A phenylalanine on one of the target's helices marked the site, beside a strand of hydrophobic residues with charged side chains around it. The target was a DUF2750 domain-containing protein from Hymenobacter, and the binder was a 126-residue nanobody. All structures and binding effects described here were computed, not measured.

Target sequence: MEYNPNPIEVDKVSALKPFDRYKYTIKKVADFELIYTLVHEDGTWALAEVEGKTIVSLWPAAVYAQANAADVWADYQTPAISLDELLSTRLESFDENGFLINVFSKLGKTGFIVSSDEFRADLEEELENY

Starting nanobody: QVQLVESGGGLVQAGGSLRLSCAVSGRTDDIYYMGWFRQAPGKEREFVATIYAESSHTLYADSVKGRFTISRDTAKNMVFLQMNSLKIEDTALYYCAVGDDDDLGLFLSSGSGLYWGQGTQVTVSS

In silico complex, binder last:
């Protein structure tokens, strides 16, 4: 169920360009049916702004999310979101709130930033392979 | 060096449509973002829309989402902005831009590392 990449894979994947990390994320989320974020113990989600646009960050495994729990987010936990919850409720909620999705960011840099509609479409397309 | 030439601006009535074009030439192999910004008189330049060069995913400013569509023709190195349901507040000088850094924040902030066209005027009248 939960995907836990070994350190060699973590190093190699983390060195990829943003779109390649995005494609990796689509494949792992479709396969393992979990995606990870950062949430404070009080239930507050880690959100950021890029030039007035609110972004929510998602990662394909807990180890990647944990690597981003730093600075103002140092105390945050890395809960999993099921693929079913993501597709049925979360993506619609993000769109309704005007959020963009920051896929597989690294400290100090954004990842691949995508709309909820396009993220859903890419996930649904990948799921056709299963 | 990257050169950008915009066209397609003009005068249009509110509710109307225009299509802007941008020809991109020169060295394009390090470009991550292609997009449009605009500047109204007395205001700062603001982001309108971008398309990822590698994947063709798109992002829009809230003020134009649902009305404007960014697209490109990779064979001709062209970027387009289809503007529908135009409003008087869309009146501005529209700039084509490309960014050579994979950090979206730099592109959206109109920071260093962007290449700009000379702009094309869009005027929306009542």
């Amino acid at each position: 169920m939960e995907y836990n990449p070994n350190p060699i894979e973590v190093d190699k994947v983390s060195a990829l360009k943003p779109f390649d990390r995005y494609k990796y994320t689509i494949k792992k989320v479709a396969d393992f049916e979990l995606i990870y974020t950062l949430v404070h113990e009080d239930g507050t989600w880690a959100l950021a702004e890029v030039e007035g646009k609110t972004i929510v960050s998602l990662w394909p495994a807990a180890v990647y999310a944990q690597a981003n729990a730093a600075d103002v987010w140092a105390d945050y936990q890395t809960p999993a979101i099921s693929l079913d919850e993501l597709l049925s409720t979360r993506l619609e909620s993000f769109d309704e709130n005007g959020f963009l999705i920051n896929v597989f960011s690294k400290l100090g840099k954004t990842g691949f930033i995508v709309s909820s509609d396009e993220f859903r479409a890419d996930l649904e397309e990948e799921l056709e392979n299963y | 060096q990257v050169q950008l030439v915009e066209s397609g601006g003009g005068l249009v009535q509110a509710g109307g449509s225009l299509r802007l074009s941008c020809a991109v030439s020169g060295r394009t192999d390090d470009i991550y973002y292609m997009g449009w910004f605009r500047q109204a008189p007395g205001k700062e330049r603001e982001f309108v829309a971008t398309i990822y060069a590698e994947s063709s995913h798109t992002l829009y400013a809230d003020s134009v989402k649902g009305r404007f569509t960014i697209s490109r023709d990779t064979a001709k190195n062209m970027v387009f902005l289809q503007m529908n349901s135009l409003k008087i507040e869309d009146t501005a000088l529209y700039y084509c831009a490309v960014g050579d850094d994979d950090d979206l924040g730099l592109f959206l902030s109109s920071g260093s590392g962007l290449y700009w066209g000379q702009g094309t005027q869009v005027t929306v009248s009542s």

Numbering runs sequentially along each chain, not by an antibody scheme. In the starting model, the binder's CDR2 loop covered that phenylalanine, target Phe19, and the strand from Phe112 to Val114. CDR3 reached target Pro18, Val50 and Glu51, while the framework supplied salt bridges.

## Trial 1: positions 54, 57 and 59

The first trial put lysine in place of Glu54, asparagine in place of His57 and phenylalanine in place of Leu59. Predicted affinity fell sharply relative to the start.

Glu54 had rested on target Phe19. His57 had lain against target Phe112, Val114 and Glu118 while hydrogen bonding to Asp122, and Leu59 had covered target Leu100, Ile113 and Val114. The mutant could not be placed reliably, so its contacts were unknown and no single mutation could be blamed. The start remained the working design.

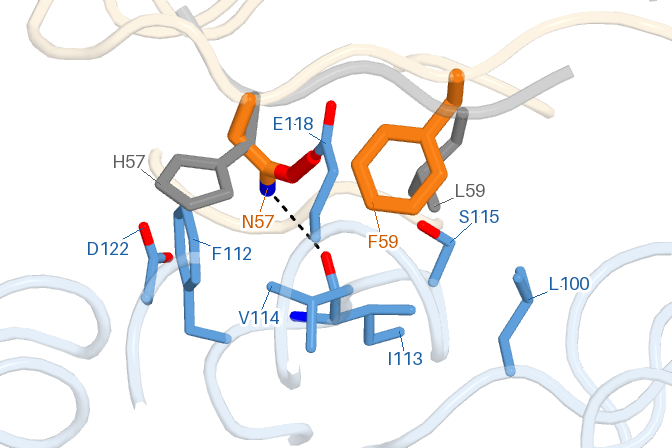
Asparagine in place of His57 and phenylalanine in place of Leu59 near target Leu100, Phe112 and Asp122, with old side chains gray, new ones orange and target residues blue. In every panel, a dashed line is a polar contact in that particular model; the discussion ignores those that don't recur across predictions.

## Trial 2: positions 55, 57 and 58

The sequence containing isoleucine in place of both Ser55 and His57, with tyrosine in place of Thr58, was predicted to bind far more loosely.

Ser55 had touched target Phe19 and Phe112, and Thr58 had made a backbone hydrogen bond to target Glu118. No dependable complex emerged. Isoleucine cannot reproduce the histidine's hydrogen bond to target Asp122, which was one possible cost. All three mutations were dropped.

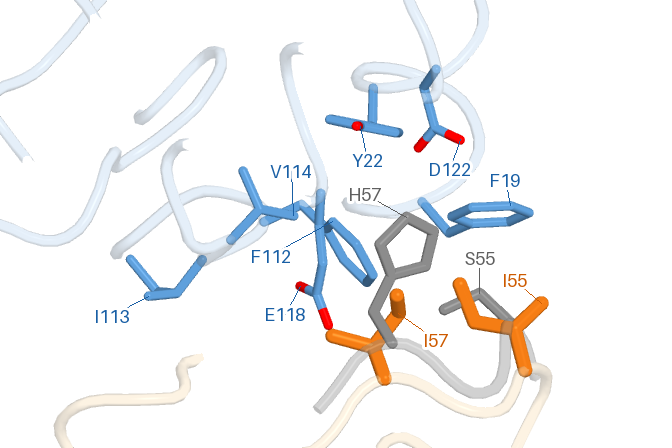
Isoleucine in place of His57 and Ser55, near target Phe19, Phe112 and Asp122.

## Trial 3: positions 54 and 105

For aspartate in place of Glu54 with alanine in place of Gly105, the takeaway was that modelled binding deteriorated greatly.

Asp54 still met target Phe19 and avoided the glutamate's close approach to the like-charged target Asp20. Ala105, like the glycine, only grazed the target. These contacts did not explain the loss, and neither mutation was kept.

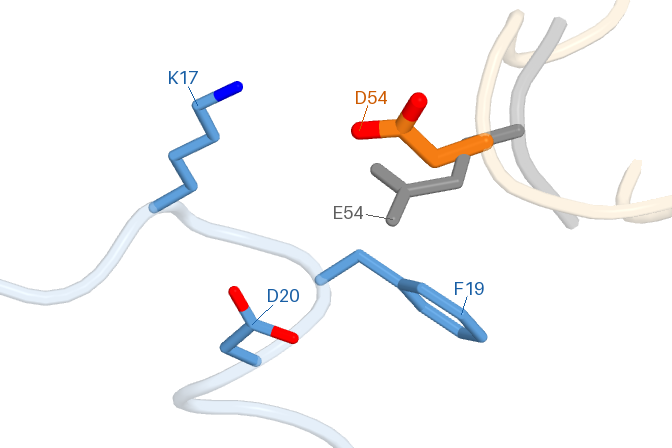
Aspartate in place of Glu54, near target Lys17, Phe19 and Asp20.

## Trial 4: position 55

This trial put glycine in place of Ser55. Computed affinity worsened.

The contacts with target Phe19 and Phe112 disappeared, and binder Leu59 lost target Val114. Glycine has no side chain and frees the backbone, so the serine probably helped fill space or steady the loop. It was retained.

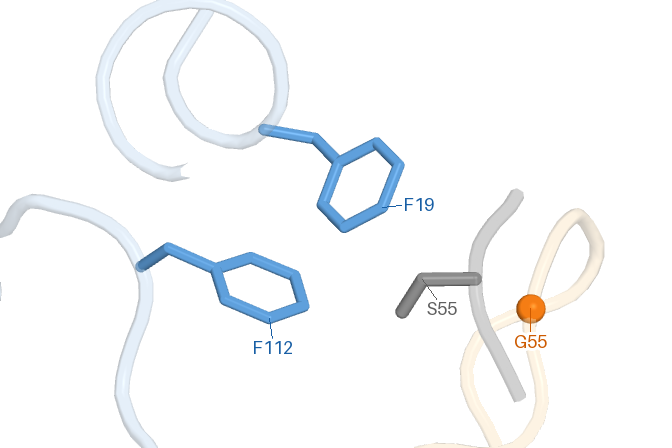
Glycine in place of Ser55, beside target Phe19 and Phe112.

## Trial 5: position 52

With leucine in place of Tyr52, the nanobody was expected to bind much more loosely.

The tyrosine had leaned on target Phe112 and Ile113 and hydrogen bonded to the Ile113 backbone. The mutant had no trustworthy placement and was discarded. Hydrophobicity alone seemed insufficient here, perhaps because leucine lacks both the flat ring and the hydroxyl.

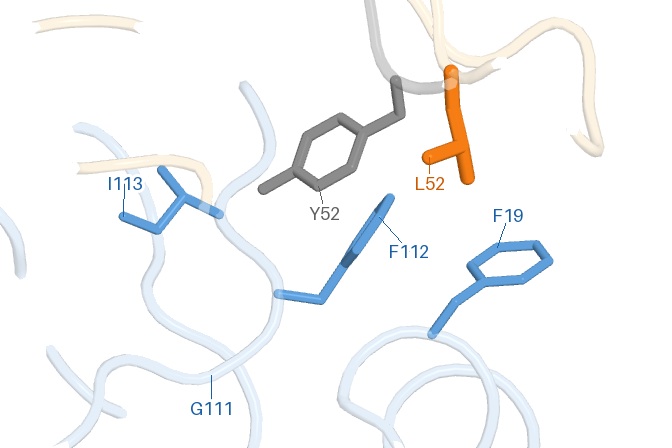
Leucine in place of Tyr52, near target Phe19, Phe112 and Ile113.

## Trial 6: position 105

The takeaway for valine in place of Gly105 was that predicted binding improved.

Where glycine had only brushed the surface, valine settled against target Val50 and Thr110, plausibly filling a small gap with nonpolar carbon. Elsewhere, binder Tyr52 gained target Phe19, Glu54 formed a salt bridge with target Lys23, and Tyr60 made a backbone hydrogen bond to target Lys53. In exchange, Tyr52 lost its hydrogen bond and Leu59 lost target Ile113 and Val114. This became the working design.

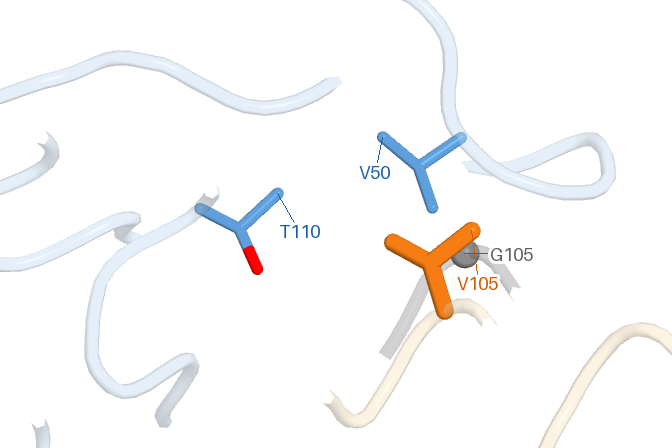
Valine in place of Gly105, beside target Val50 and Thr110.

## Trial 7: position 109

Next came arginine in place of Ser109. Modelled affinity stayed about the same.

The serine had scarcely reached target Glu51, whereas arginine lay against it and formed a salt bridge. Such pairs often gain little, because both charges must shed water to meet, and that may have applied here. The working design was unchanged.

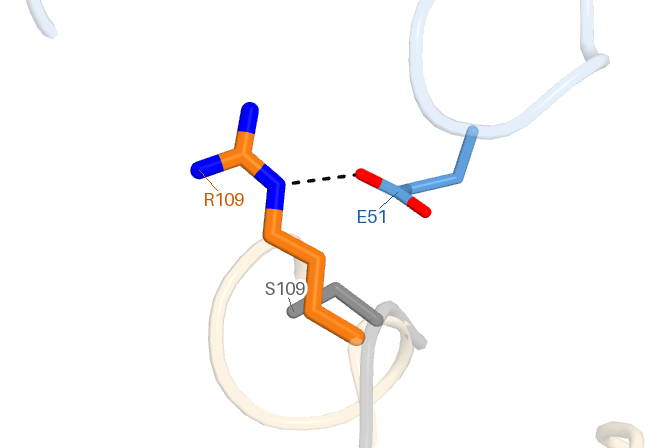
Arginine in place of Ser109, beside target Glu51.

## Trial 8: positions 30 and 110

The sequence containing glycine in place of Asp30 and arginine in place of Ser110 was predicted to bind more tightly.

Neither position touched the target consistently, before or after, although binder Leu59 regained target Ile113 and Val114. The benefit may have been indirect, through loop shape or a more positive charge facing the site's acidic residues. Both mutations were carried forward, their separate contributions unknown.

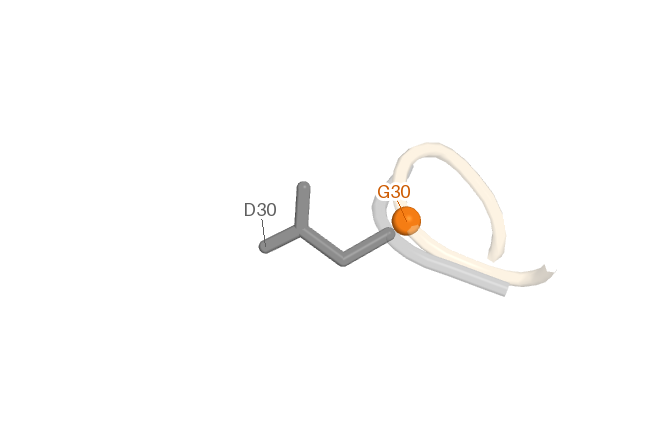
Glycine in place of Asp30, with no target residue near enough to draw.

## Trial 9: positions 104, 106 and 109

For valine in place of Leu104, lysine in place of Leu106 and arginine in place of Ser109, the upshot was better computed binding.

Val104 kept the contact with target Ile113, Arg109 kept that with target Glu51, and position 106 still had no steady partner. Binder Asp62 gained packing against target Lys53, while Leu108 eased away from target Glu51. These shifts did not clearly explain the gain. Arg109 alone had been neutral on an earlier design, hinting that the other mutations or the combination mattered. All three entered the working design.

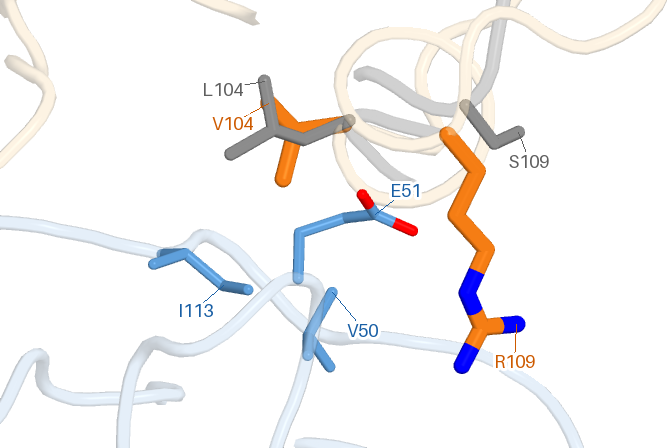
Arginine in place of Ser109 and valine in place of Leu104, near target Val50, Glu51 and Ile113.

## Trial 10: position 32

This trial put asparagine in place of Tyr32 in CDR1. Predicted affinity was essentially maintained.

The tyrosine's hydrogen bond to target Lys17 vanished. Binder Glu54 formed a salt bridge with that lysine, possibly compensating, though it also approached target Asp20. The working design kept its tyrosine.

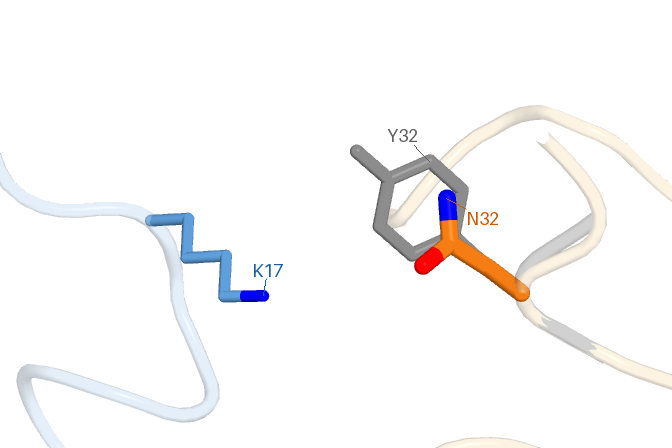
Asparagine in place of Tyr32, near target Lys17.

## Trial 11: positions 56 and 58

With tyrosine in place of Ser56 and arginine in place of Thr58, the nanobody was expected to bind about as tightly as before.

Tyr56 pressed against target Glu118, which the serine had only skimmed, and hydrogen bonded to target Asp122. Arg58 preserved the backbone hydrogen bond to Glu118 but lost the threonine's side-chain bond, and binder Glu54 parted from target Lys23. Gains and losses may have cancelled, and neither mutation was adopted.

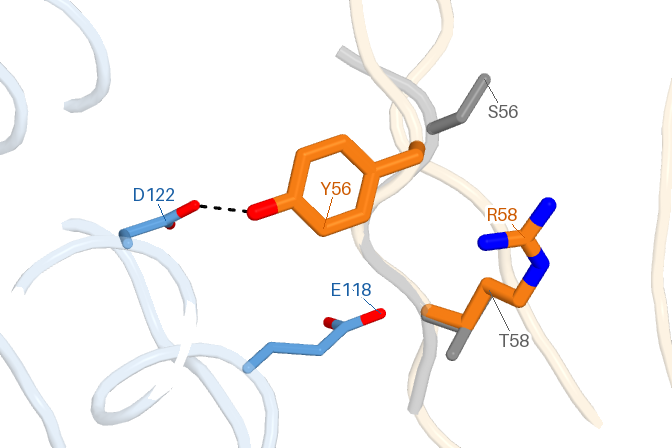
Arginine in place of Thr58 and tyrosine in place of Ser56, near target Glu118 and Asp122.

## Trial 12: positions 55 and 103

The takeaway for glycine in place of Ser55 with lysine in place of Asp103 was that modelled binding deteriorated severely.

Ser55 had touched target Phe19, and Asp103 had hydrogen bonded to target Thr110. The mutant gave no reliable complex and was set aside. Gly55 had already been unfavorable alone, and reversing the charge at 103 may have added to the cost.

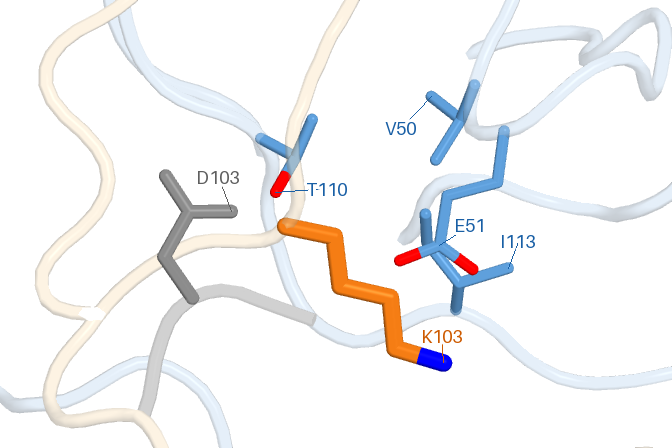
Lysine in place of Asp103, near target Val50, Glu51 and Thr110.

## Trial 13: position 108

Here the mutation was tryptophan in place of Leu108. Computed affinity declined.

The leucine had made only glancing contact with target Val50 and Glu51, while tryptophan spread over target Glu51, Leu100 and Ile113. Binder Tyr52 recovered its bond to the Ile113 backbone, but both it and His57 lost target Phe19, and Glu54 lost target Lys23. The bulky ring apparently won local contact at the expense of CDR2's fit, and leucine stayed.

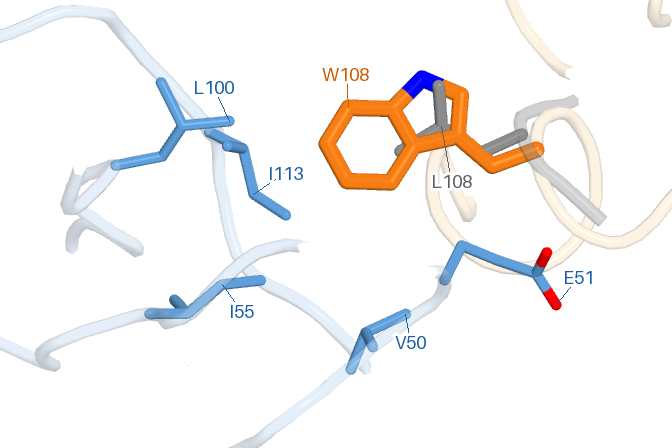
Tryptophan in place of Leu108, near target Glu51, Leu100 and Ile113.

## Trial 14: positions 59 and 102

The sequence containing valine in place of Leu59 and glycine in place of Asp102 was predicted to bind far more weakly.

Leu59 had spanned target Leu100, Ile113 and Val114, and Asp102 had rested on target Pro18. Valine may have been too short, or glycine too flexible, but the mutant's placement was too uncertain to tell. Both were rejected.

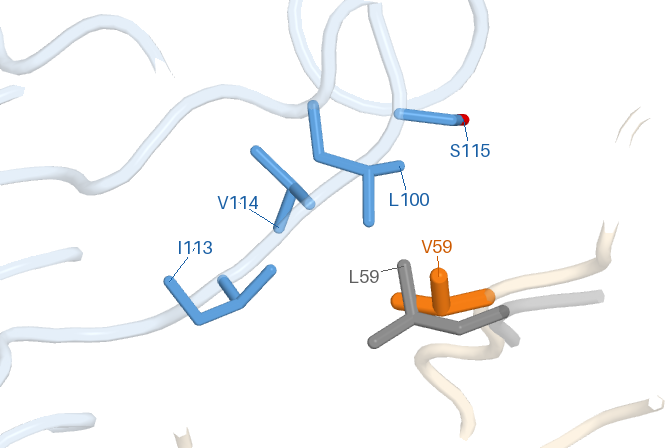
Valine in place of Leu59, near target Leu100, Ile113 and Val114.

## Trial 15: positions 55, 102 and 105

For glutamine in place of Ser55, tryptophan in place of Asp102 and phenylalanine in place of Val105, the result was much poorer modelled binding.

Gln55 still met target Phe19, and Trp102 still met target Pro18. Phe105 extended beyond target Val50 and Thr110 to Glu51, Lys53 and Ile113. Despite some gains elsewhere, binder Glu54 lost target Lys23, Leu59 lost target Val114, and Asp62 lost its packing against target Lys53. The added bulk may have unsettled the wider interface, and none of these mutations was kept.

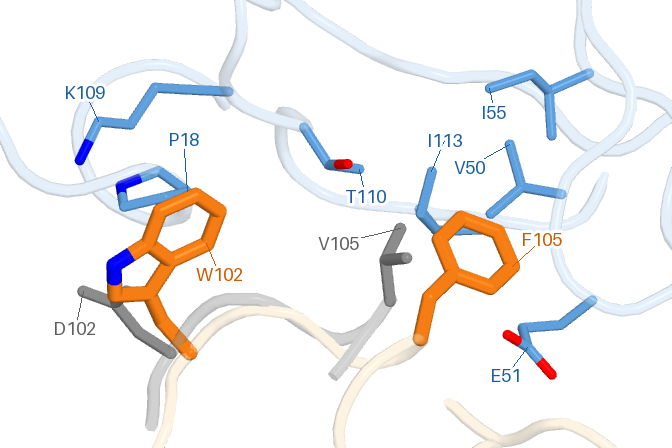
Phenylalanine in place of Val105 and tryptophan in place of Asp102, near target Pro18, Val50 and Thr110.

## The final design

The best design came from trial 9 and was predicted to bind far better than the start. It carried the new residues Gly30, Val104, Val105, Lys106, Arg109 and Arg110.

Final sequence: QVQLVESGGGLVQAGGSLRLSCAVSGRTDGIYYMGWFRQAPGKEREFVATIYAESSHTLYADSVKGRFTISRDTAKNMVFLQMNSLKIEDTALYYCAVGDDDDVVKFLRRGSGLYWGQGTQVTVSS

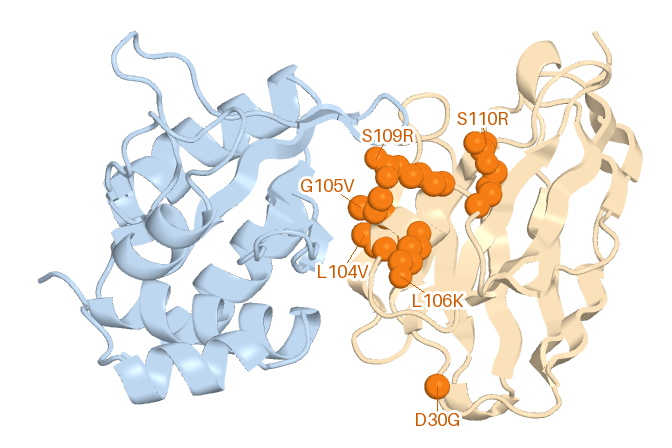
The whole final complex, with the target pale blue, the binder pale orange and side chains that differ from the start as orange spheres.

## What this target wants

The predictions favored preserving CDR2: aromatic Tyr52 against target Phe19 and Phe112, and small Ser55 against Phe19. They also favored His57 reaching target Asp122, Glu54 pairing with target Lys23, and Leu59 covering target Leu100, Ile113 and Val114, although these three were only mutated in combinations. Framework Asp62 and Lys65, never varied, complemented target Lys53 and Asp95.

In CDR3, the clearest preference was a compact hydrophobic side chain at 105, against target Val50 and Thr110. The favored loop also placed Asp102 on target Pro18, Asp103 by target Thr110, Val104 on target Ile113 and arginines near target Glu51, without any of these being shown to help alone.

The predictions argued against leucine at 52, glycine at 55 and tryptophan at 108, and more tentatively against large aromatics at 102 and 105. Extra local contact was not enough by itself, and the favored designs kept CDR2 seated around target Phe19.